The target was a zeta toxin domain-containing protein from Alphaproteobacteria, possibly a single domain of it: MKPTMIVLAGPNGAGKSTLYETRIAPSFAGPFINADIIQRNELRDPSPAASYGAAEIAASRRADCLAQSRDFVTETVFSHPSKLELIDEAVTRGFTVIVMHVGVDTPDLSVARVGARVEEGGHAVPEDKIRARYVRGISFIRTAVLKAHRGMIFDNSSLNRPPSHCLTFANGRLIFAVPLLPGWIRVVYKTDLQI

The starting design was an 88-residue minibinder: MRRRLGNFSRSARRFLRRAARAIFLYRSGRISREELDDALWKLYLNFLRNANDGDLDYIIYLSDDDDDDDDDDDDAAVFREVFRFLSR

Co-folded model of the target and the binder:
Amino acid sequence: MKPTMIVLAGPNGAGKSTLYETRIAPSFAGPFINADIIQRNELRDPSPAASYGAAEIAASRRADCLAQSRDFVTETVFSHPSKLELIDEAVTRGFTVIVMHVGVDTPDLSVARVGARVEEGGHAVPEDKIRARYVRGISFIRTAVLKAHRGMIFDNSSLNRPPSHCLTFANGRLIFAVPLLPGWIRVVYKTDLQI
Amino acid sequence: MRRRLGNFSRSARRFLRRAARAIFLYRSGRISREELDDALWKLYLNFLRNANDGDLDYIIYLSDDDDDDDDDDDDAAVFREVFRFLSR
Repeated sequence: MKPTMIVLAGPNGAGKSTLYETRIAPSFAGPFINADIIQRNELRDPSPAASYGAAEIAASRRADCLAQSRDFVTETVFSHPSKLELIDEAVTRGFTVIVMHVGVDTPDLSVARVGARVEEGGHAVPEDKIRARYVRGISFIRTAVLKAHRGMIFDNSSLNRPPSHCLTFANGRLIFAVPLLPGWIRVVYKTDLQI
Repeated sequence: MRRRLGNFSRSARRFLRRAARAIFLYRSGRISREELDDALWKLYLNFLRNANDGDLDYIIYLSDDDDDDDDDDDDAAVFREVFRFLSR
């Protein structure tokens, strides 16, 4: 049986951790390799220097899983194309690659969710950085979704509800769509829907 | 009626039978809607990890409904019902 790499993709505040906890963790045994979780829970050191160490540990764990053909989950905002190279590496190693794109109706909803975290003691992320990451990452995420063996799209626009599954592509071909797609999905995947 | 180019594999039919059982348990009141959604999602994710190209091609064929005639088999009917639940 081929090992599986799941890539959670989406802008900050879109709900990647919620998607993992509600849709992946209950039924998928592979570890969730996430540098922020390593820094918070294992290093327990919020400093910028420790973030580099956490990233190195995460990269080493991903490399080990790839070399040993072990299931795992990772995440990215796709602000940089390097995760497309990770997909290529996993395919070369015989992995089934699943990309799960989680998003929200507008960048304004992502800003609102970040603002709520600040009120709960989180660190503020400037609105213009959130918008820039959203715009830059969209084309990389779409590329990854269509490139993967399975690309799945989830809408997380409803607060306090788990992300809703809206589309599945298999090898770049549409195999599942909900009857009424959220607007952001119709925009991002306009040319891929062939309805 | 068009000539069929494929059918679900034995593995895909096993997925559909397990999914149909979960739907039956839900409709008979033995499990909650949340329990049904969790069960169907788990089965669906496993199906996606293991589906072969023939199964995927057949899914695409079934989604291209050129009429509403009665040429569907039991597996096709179950597939459509499972995907209706997954759409919610």

The site lay across several target strands, where Met152, Phe154, Ile175 and Phe176 offered nonpolar surface, bordered by Arg23, Arg150 and Arg173. The binder's second helix, including Trp41, Tyr44 and Leu48, met the region around target Met152. Its third helix lay against target Arg173 and Ile175, and its fourth against target Phe176.

All structures and changes in binding described here came from computation, with nothing measured. Each variant was built from and compared with the best design so far, called the reference.

## Variant 1: positions 44 and 49

With lysine in place of the binder's Tyr44 and glycine in place of Arg49, predicted affinity fell sharply, and no reliable binding pose emerged. The tyrosine had lain against target Met152 and His165 and hydrogen-bonded to Thr168. The arginine had touched target Phe28, with a hydrogen bond to Thr4 and a salt bridge to Asp71. Lysine lacks a ring, while glycine has no side chain and tends to loosen helices, so either could have been responsible.

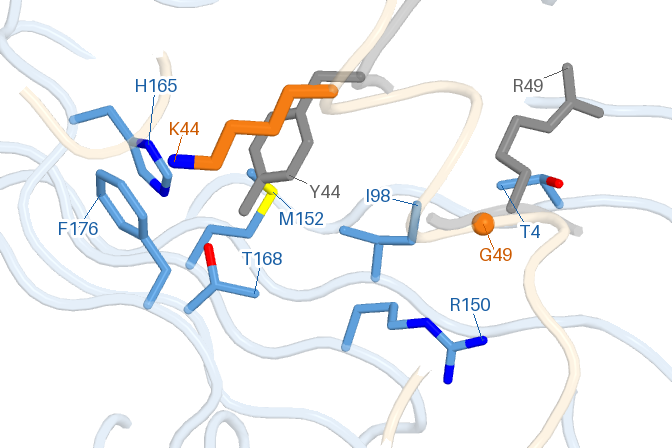
Lys44 and Gly49, laid onto the reference pose near target Thr4, Met152, His165 and Thr168, with old side chains gray, new ones orange and target residues blue. The close-ups each come from a single predicted structure, whose polar contacts are dashed; a bond that most other predictions lack is treated as absent in the text.

## Variant 2: positions 51 and 60

Glutamine in place of both Ala51 and Ile60 was predicted to destabilize the complex. In the binder's loop, Gln51 hydrogen-bonded to target Thr96 but lost the alanine's backbone bond to target Arg150, which the neighboring Asn50 now engaged. Gln60 stayed against target Ile175 and hydrogen-bonded to Arg173 and the Leu174 backbone. Elsewhere, binder Trp41 lost a hydrogen bond, and Leu48 and Leu56 each lost some packing. The new polar contacts apparently did not repay these losses.

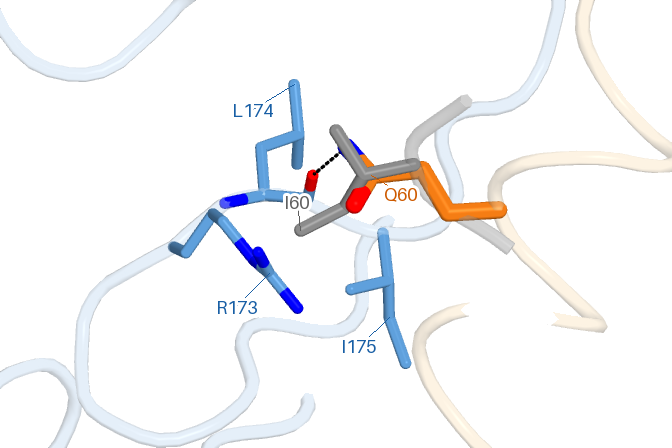
Glutamine in place of Ile60, with target Arg173, Leu174 and Ile175.

## Variant 3: position 41

Phenylalanine in place of the binder's Trp41 made the modelled interaction stronger. The smaller ring still rested on target Arg23, Met152 and Phe154, but gave up contact with His165 and the hydrogen bond to the Arg23 backbone. A shorter set of contacts does not explain a gain, though phenylalanine may simply have fitted the space more comfortably. This variant became the reference.

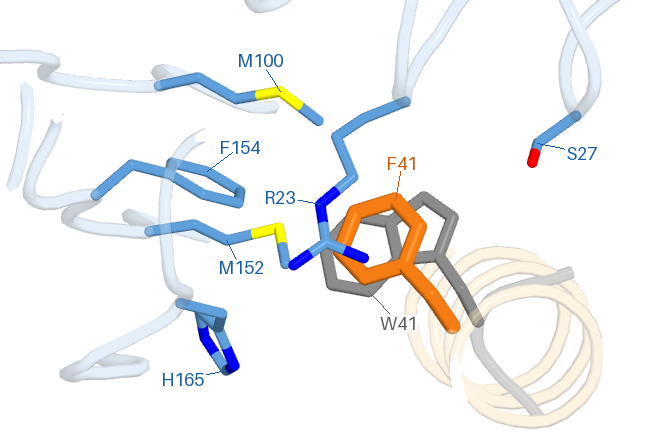
Phenylalanine in place of Trp41, among target Arg23, Met152, Phe154 and His165.

## Variant 4: positions 42 and 49

The binder next received glutamine in place of Lys42 and isoleucine in place of Arg49, and predicted affinity rose. Whereas the lysine had only leaned on target Ser27, the glutamine also touched Pro26 and hydrogen-bonded to Ser27 and the Arg23 backbone. Ile49 traded the arginine's polar bonds for nonpolar contact with target Phe28 and Ile98. Binder Phe41 now reached target His165 and binder Leu45 met target Met100, although binder Ile59 left target Ile175.

Both new side chains plausibly suited their surroundings, an amide beside polar groups and a hydrocarbon beside nonpolar ones, but their contributions could not be separated. Both were carried into the new reference.

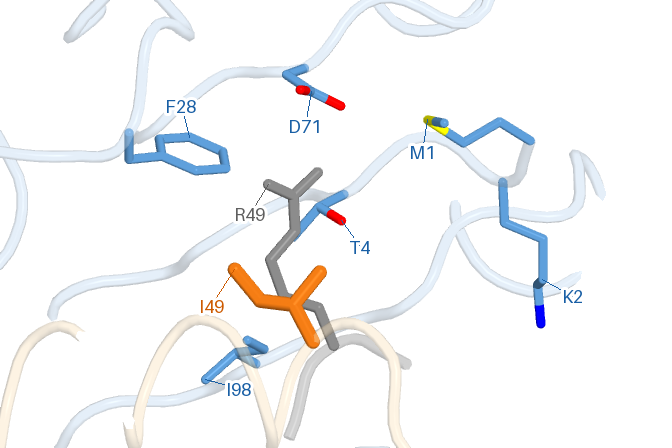
Isoleucine in place of Arg49, near target Thr4, Phe28, Asp71 and Ile98.

## Variant 5: positions 41 and 60

Tryptophan in place of Phe41, together with valine in place of Ile60, weakened the modelled interaction. Trp41 recovered its hydrogen bond to the target's Arg23 backbone, but binder Leu45 lost contact with target Met100. The shorter Val60 still touched target Arg173 and no longer reached Ile175. The result agreed with the earlier preference for phenylalanine, though the valine may have contributed.

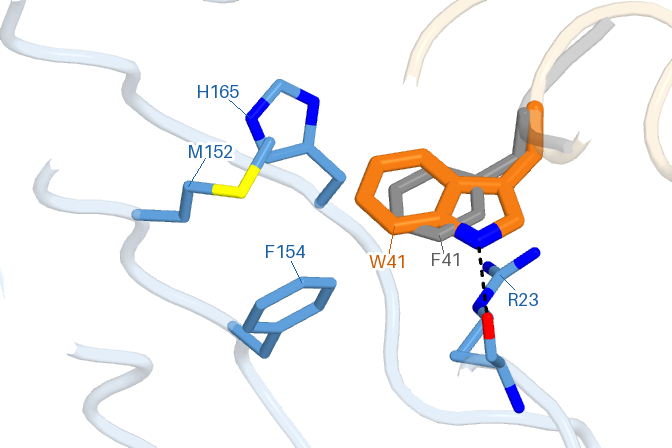
Tryptophan in place of Phe41, with target Arg23, Met152, Phe154 and His165.

## Variant 6: positions 41 and 44

Predicted affinity fell when tryptophan in place of Phe41 was paired with phenylalanine in place of Tyr44. Lacking a hydroxyl, Phe44 could not hydrogen-bond to target Thr168, and it also left Met152, keeping only His165. Trp41 bonded to the target's Arg23 backbone as before, while binder Leu45 shifted from target Met100 to Met152. Both variants that restored tryptophan thus lost the Met100 contact, suggesting that the larger ring altered how the helix sat. The cost of removing the hydroxyl alone remained unknown.

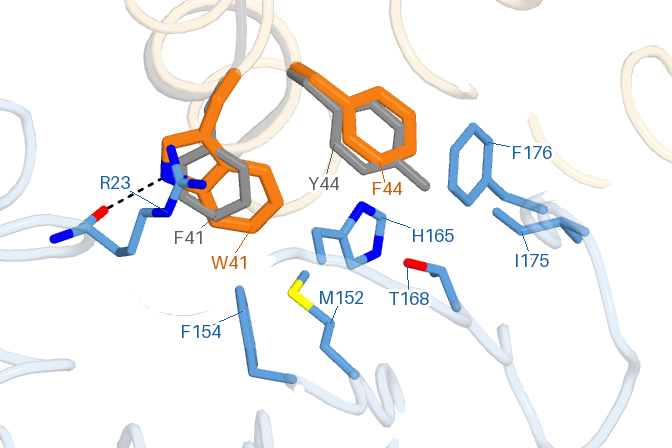
Tryptophan in place of Phe41 and phenylalanine in place of Tyr44, near target Arg23, Met152, His165 and Thr168.

## Variant 7: positions 37 and 42

Glutamate in place of Asp37 and phenylalanine in place of Gln42 left predicted affinity essentially unchanged. The aspartate had only grazed target Arg23, whereas the longer glutamate formed a salt bridge with it. Phe42 rested on target Ser27 without the glutamine's hydrogen bonds. Nonpolar contacts also shifted, with binder Phe41 exchanging target His165 for Ile24 and binder Ile49 exchanging target Phe28 for Thr4. Gains and losses may have cancelled, and neither edit was kept.

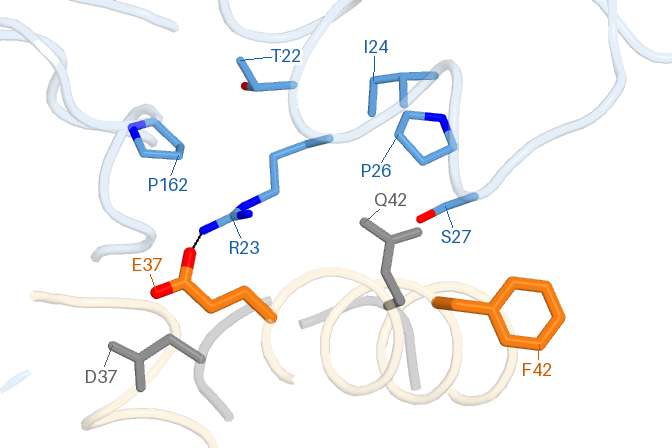
Glutamate in place of Asp37 and phenylalanine in place of Gln42, beside target Arg23, Pro26 and Ser27.

## Variant 8: positions 45 and 53

Glutamate in place of Leu45, with serine in place of Asp53, was predicted to destabilize the complex severely, leaving its arrangement uncertain. The leucine had packed against target Met100, while the aspartate had scarcely met target Asn171. Burying a charge against nonpolar surface is costly, which made the glutamate the likelier cause, although it was not tested alone.

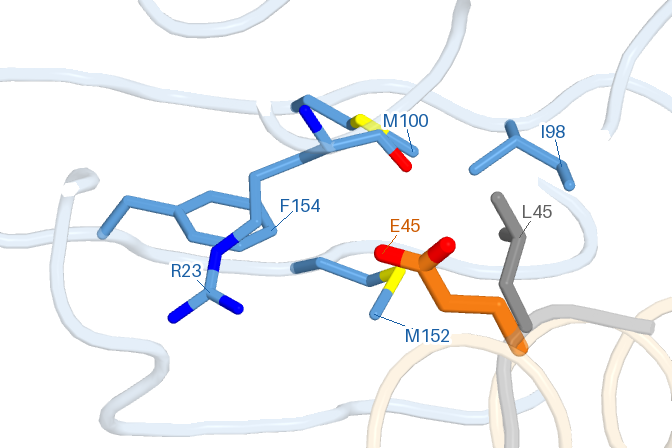
Glutamate in place of Leu45, laid onto the reference pose near target Ile98, Met100, Met152 and Phe154.

## Variant 9: position 51

The modelled interaction became much weaker with lysine in place of the binder's Ala51. The backbone hydrogen bond to target Arg150 survived, so the contacts did not explain the drop. This loop may have tolerated long side chains poorly, which would also fit the glutamine variant, and lysine additionally brought positive charge near the arginine.

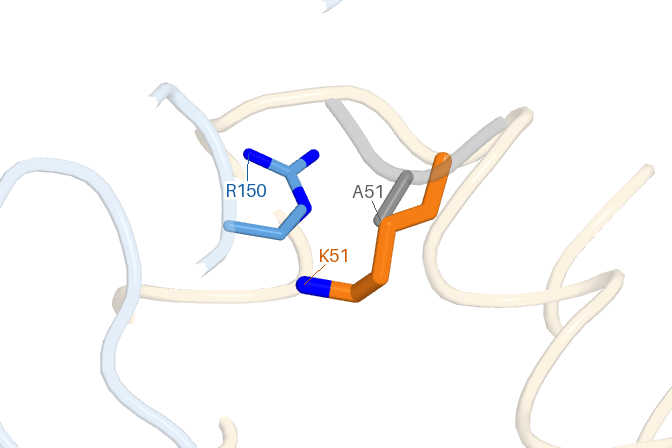
Lysine in place of Ala51, beside target Arg150.

## Variant 10: position 41

Valine in place of the binder's Phe41 caused a steep fall in predicted affinity, and the binder could not be placed with confidence. The ring had spanned target Arg23, Met152, Phe154 and His165. Valine was probably too short to cover this surface, and its branching near the backbone is also less favorable in a helix.

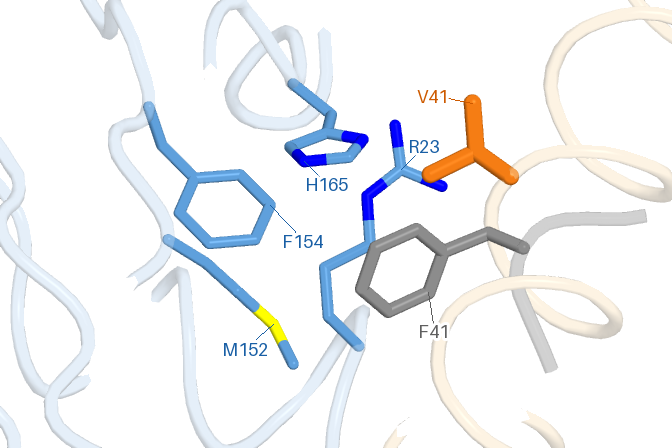
Valine in place of Phe41, with target Arg23, Met152, Phe154 and His165.

## Variant 11: position 86

Methionine in place of Leu86, in the binder's fourth helix, made no appreciable difference to the modelled interaction. It lay against target Phe176 as leucine had, and a salt bridge appeared elsewhere between binder Asp38 and target Arg23. A flexible nonpolar side chain of similar size seemed to serve equally well. The reference kept its leucine.

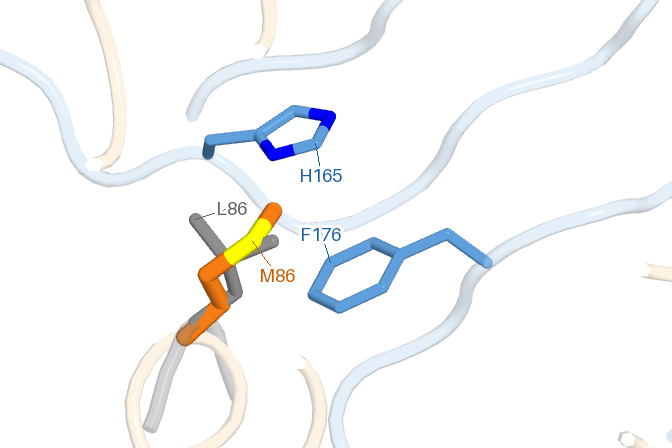
Methionine in place of Leu86, near target His165 and Phe176.

## Variant 12: positions 49 and 86

With phenylalanine in place of Ile49 and isoleucine in place of Leu86, the complex was predicted to be far less stable, and no dependable pose was found. Both edits preserved nonpolar character but changed shape. A ring may have crowded target Phe28 and Ile98, or the differently branched Ile86 may have sat poorly against target Phe176.

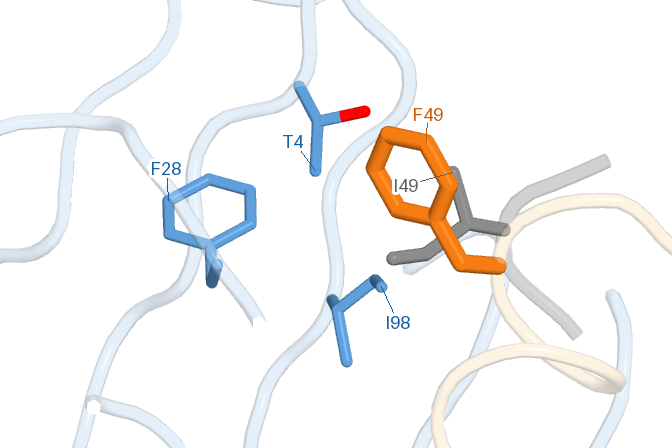
Phenylalanine in place of Ile49, near target Thr4, Phe28 and Ile98.

## Variant 13: position 41

Predicted affinity dropped greatly with leucine in place of the binder's Phe41, and the pose was again uncertain. Leucine is larger than valine and well suited to helices, so nonpolar character and helix preference were apparently insufficient. Taken together, the residues tried here suggested that the surface around target Met152 and Phe154 needed a flat aromatic ring, with phenylalanine fitting better than tryptophan.

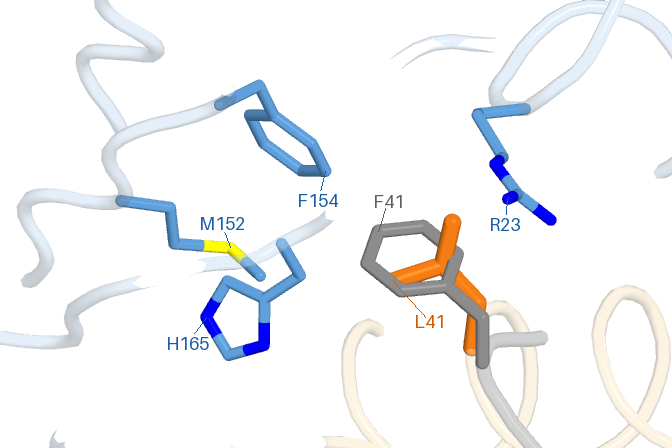
Leucine in place of Phe41, with target Arg23, Met152, Phe154 and His165.

## Variant 14: positions 45 and 86

Alanine in place of both Leu45 and Leu86 weakened the modelled interaction drastically, with no trustworthy placement of the binder. The leucines had covered target Met100 and Phe176, respectively, and a methyl group probably could not reach as far. This suggested that nonpolar bulk mattered at one or both positions.

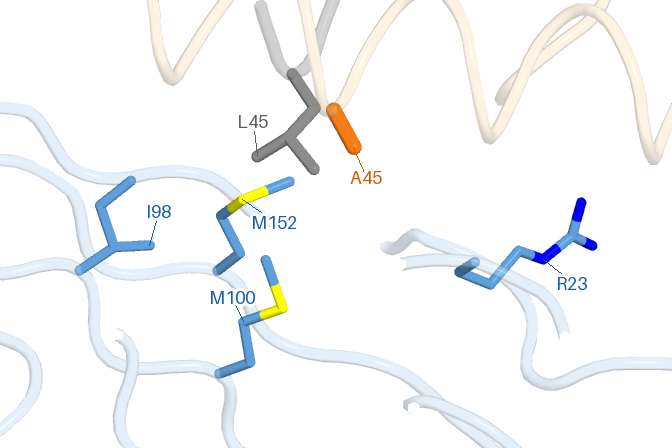
Alanine in place of Leu45, near target Arg23, Ile98, Met100 and Met152.

## Variant 15: positions 56 and 88

Isoleucine in place of Leu56, with glutamine in place of Arg88, was predicted to stabilize the complex. The leucine had touched only target Ala170, whereas the isoleucine also met Arg150 and Ile175. Nearby, binder Asp53 gained a hydrogen bond to target Asn171. Neither residue at position 88 made lasting contact with the target. Fuller packing at 56 was therefore the more direct explanation, though removing a positive charge could also have helped. Both edits were kept.

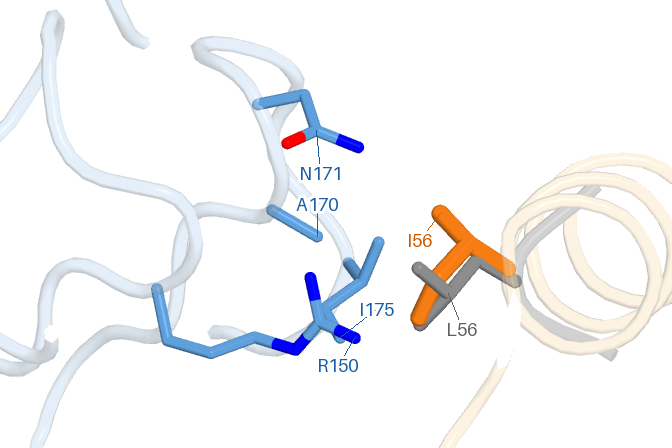
Isoleucine in place of Leu56, among target Arg150, Ala170, Asn171 and Ile175.

## The best design and the target's preferences

Variant 15 was the best design overall, carrying Phe41, Gln42, Ile49, Ile56 and Gln88. Its predicted affinity was far above that of the start, and its interface was modelled with confidence.

Its sequence was: MRRRLGNFSRSARRFLRRAARAIFLYRSGRISREELDDALFQLYLNFLINANDGDIDYIIYLSDDDDDDDDDDDDAAVFREVFRFLSQ

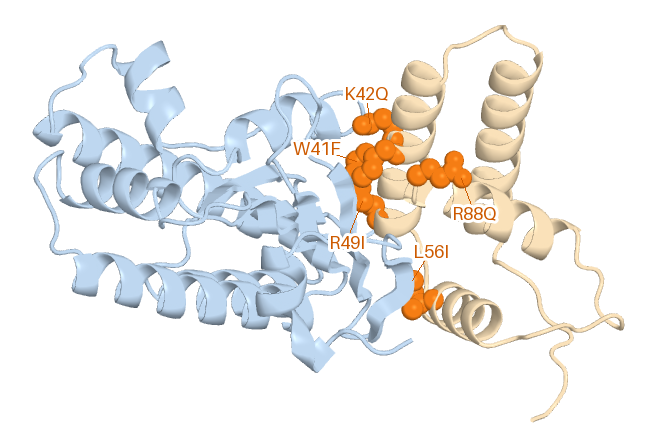
The whole final complex, with the target pale blue, the binder pale orange and side chains that differ from the start as orange spheres.

The predictions favored a nonpolar center on the binder's second helix, with the clearest evidence for phenylalanine at 41 against target Met152 and Phe154. Less directly, they favored Tyr44 bonding to target Thr168, Leu45 on target Met100, and Ile49 against target Phe28 and Ile98. At the polar edge, Gln42 bonded to target Ser27 and Arg23, though an alternative pairing of Glu37 and Phe42 did about as well.

Further along the binder, the predictions favored a small residue at 51 beside target Arg150, isoleucines at 56 and 60 against target Ile175, and leucine or methionine at 86 on target Phe176. Binder Leu48, Asp57 and Phe83 also supported the interface, meeting target Met152, Arg173 and Phe176, respectively, but were never varied.

The predictions argued most clearly against valine or leucine at 41 and lysine at 51. Paired edits also cautioned against charge or lost bulk at 44 and 45, and against glycine or a large ring at 49. Overall, they favored side chains whose shape matched the nonpolar surface, and extra hydrogen bonds or salt bridges did not reliably raise predicted affinity.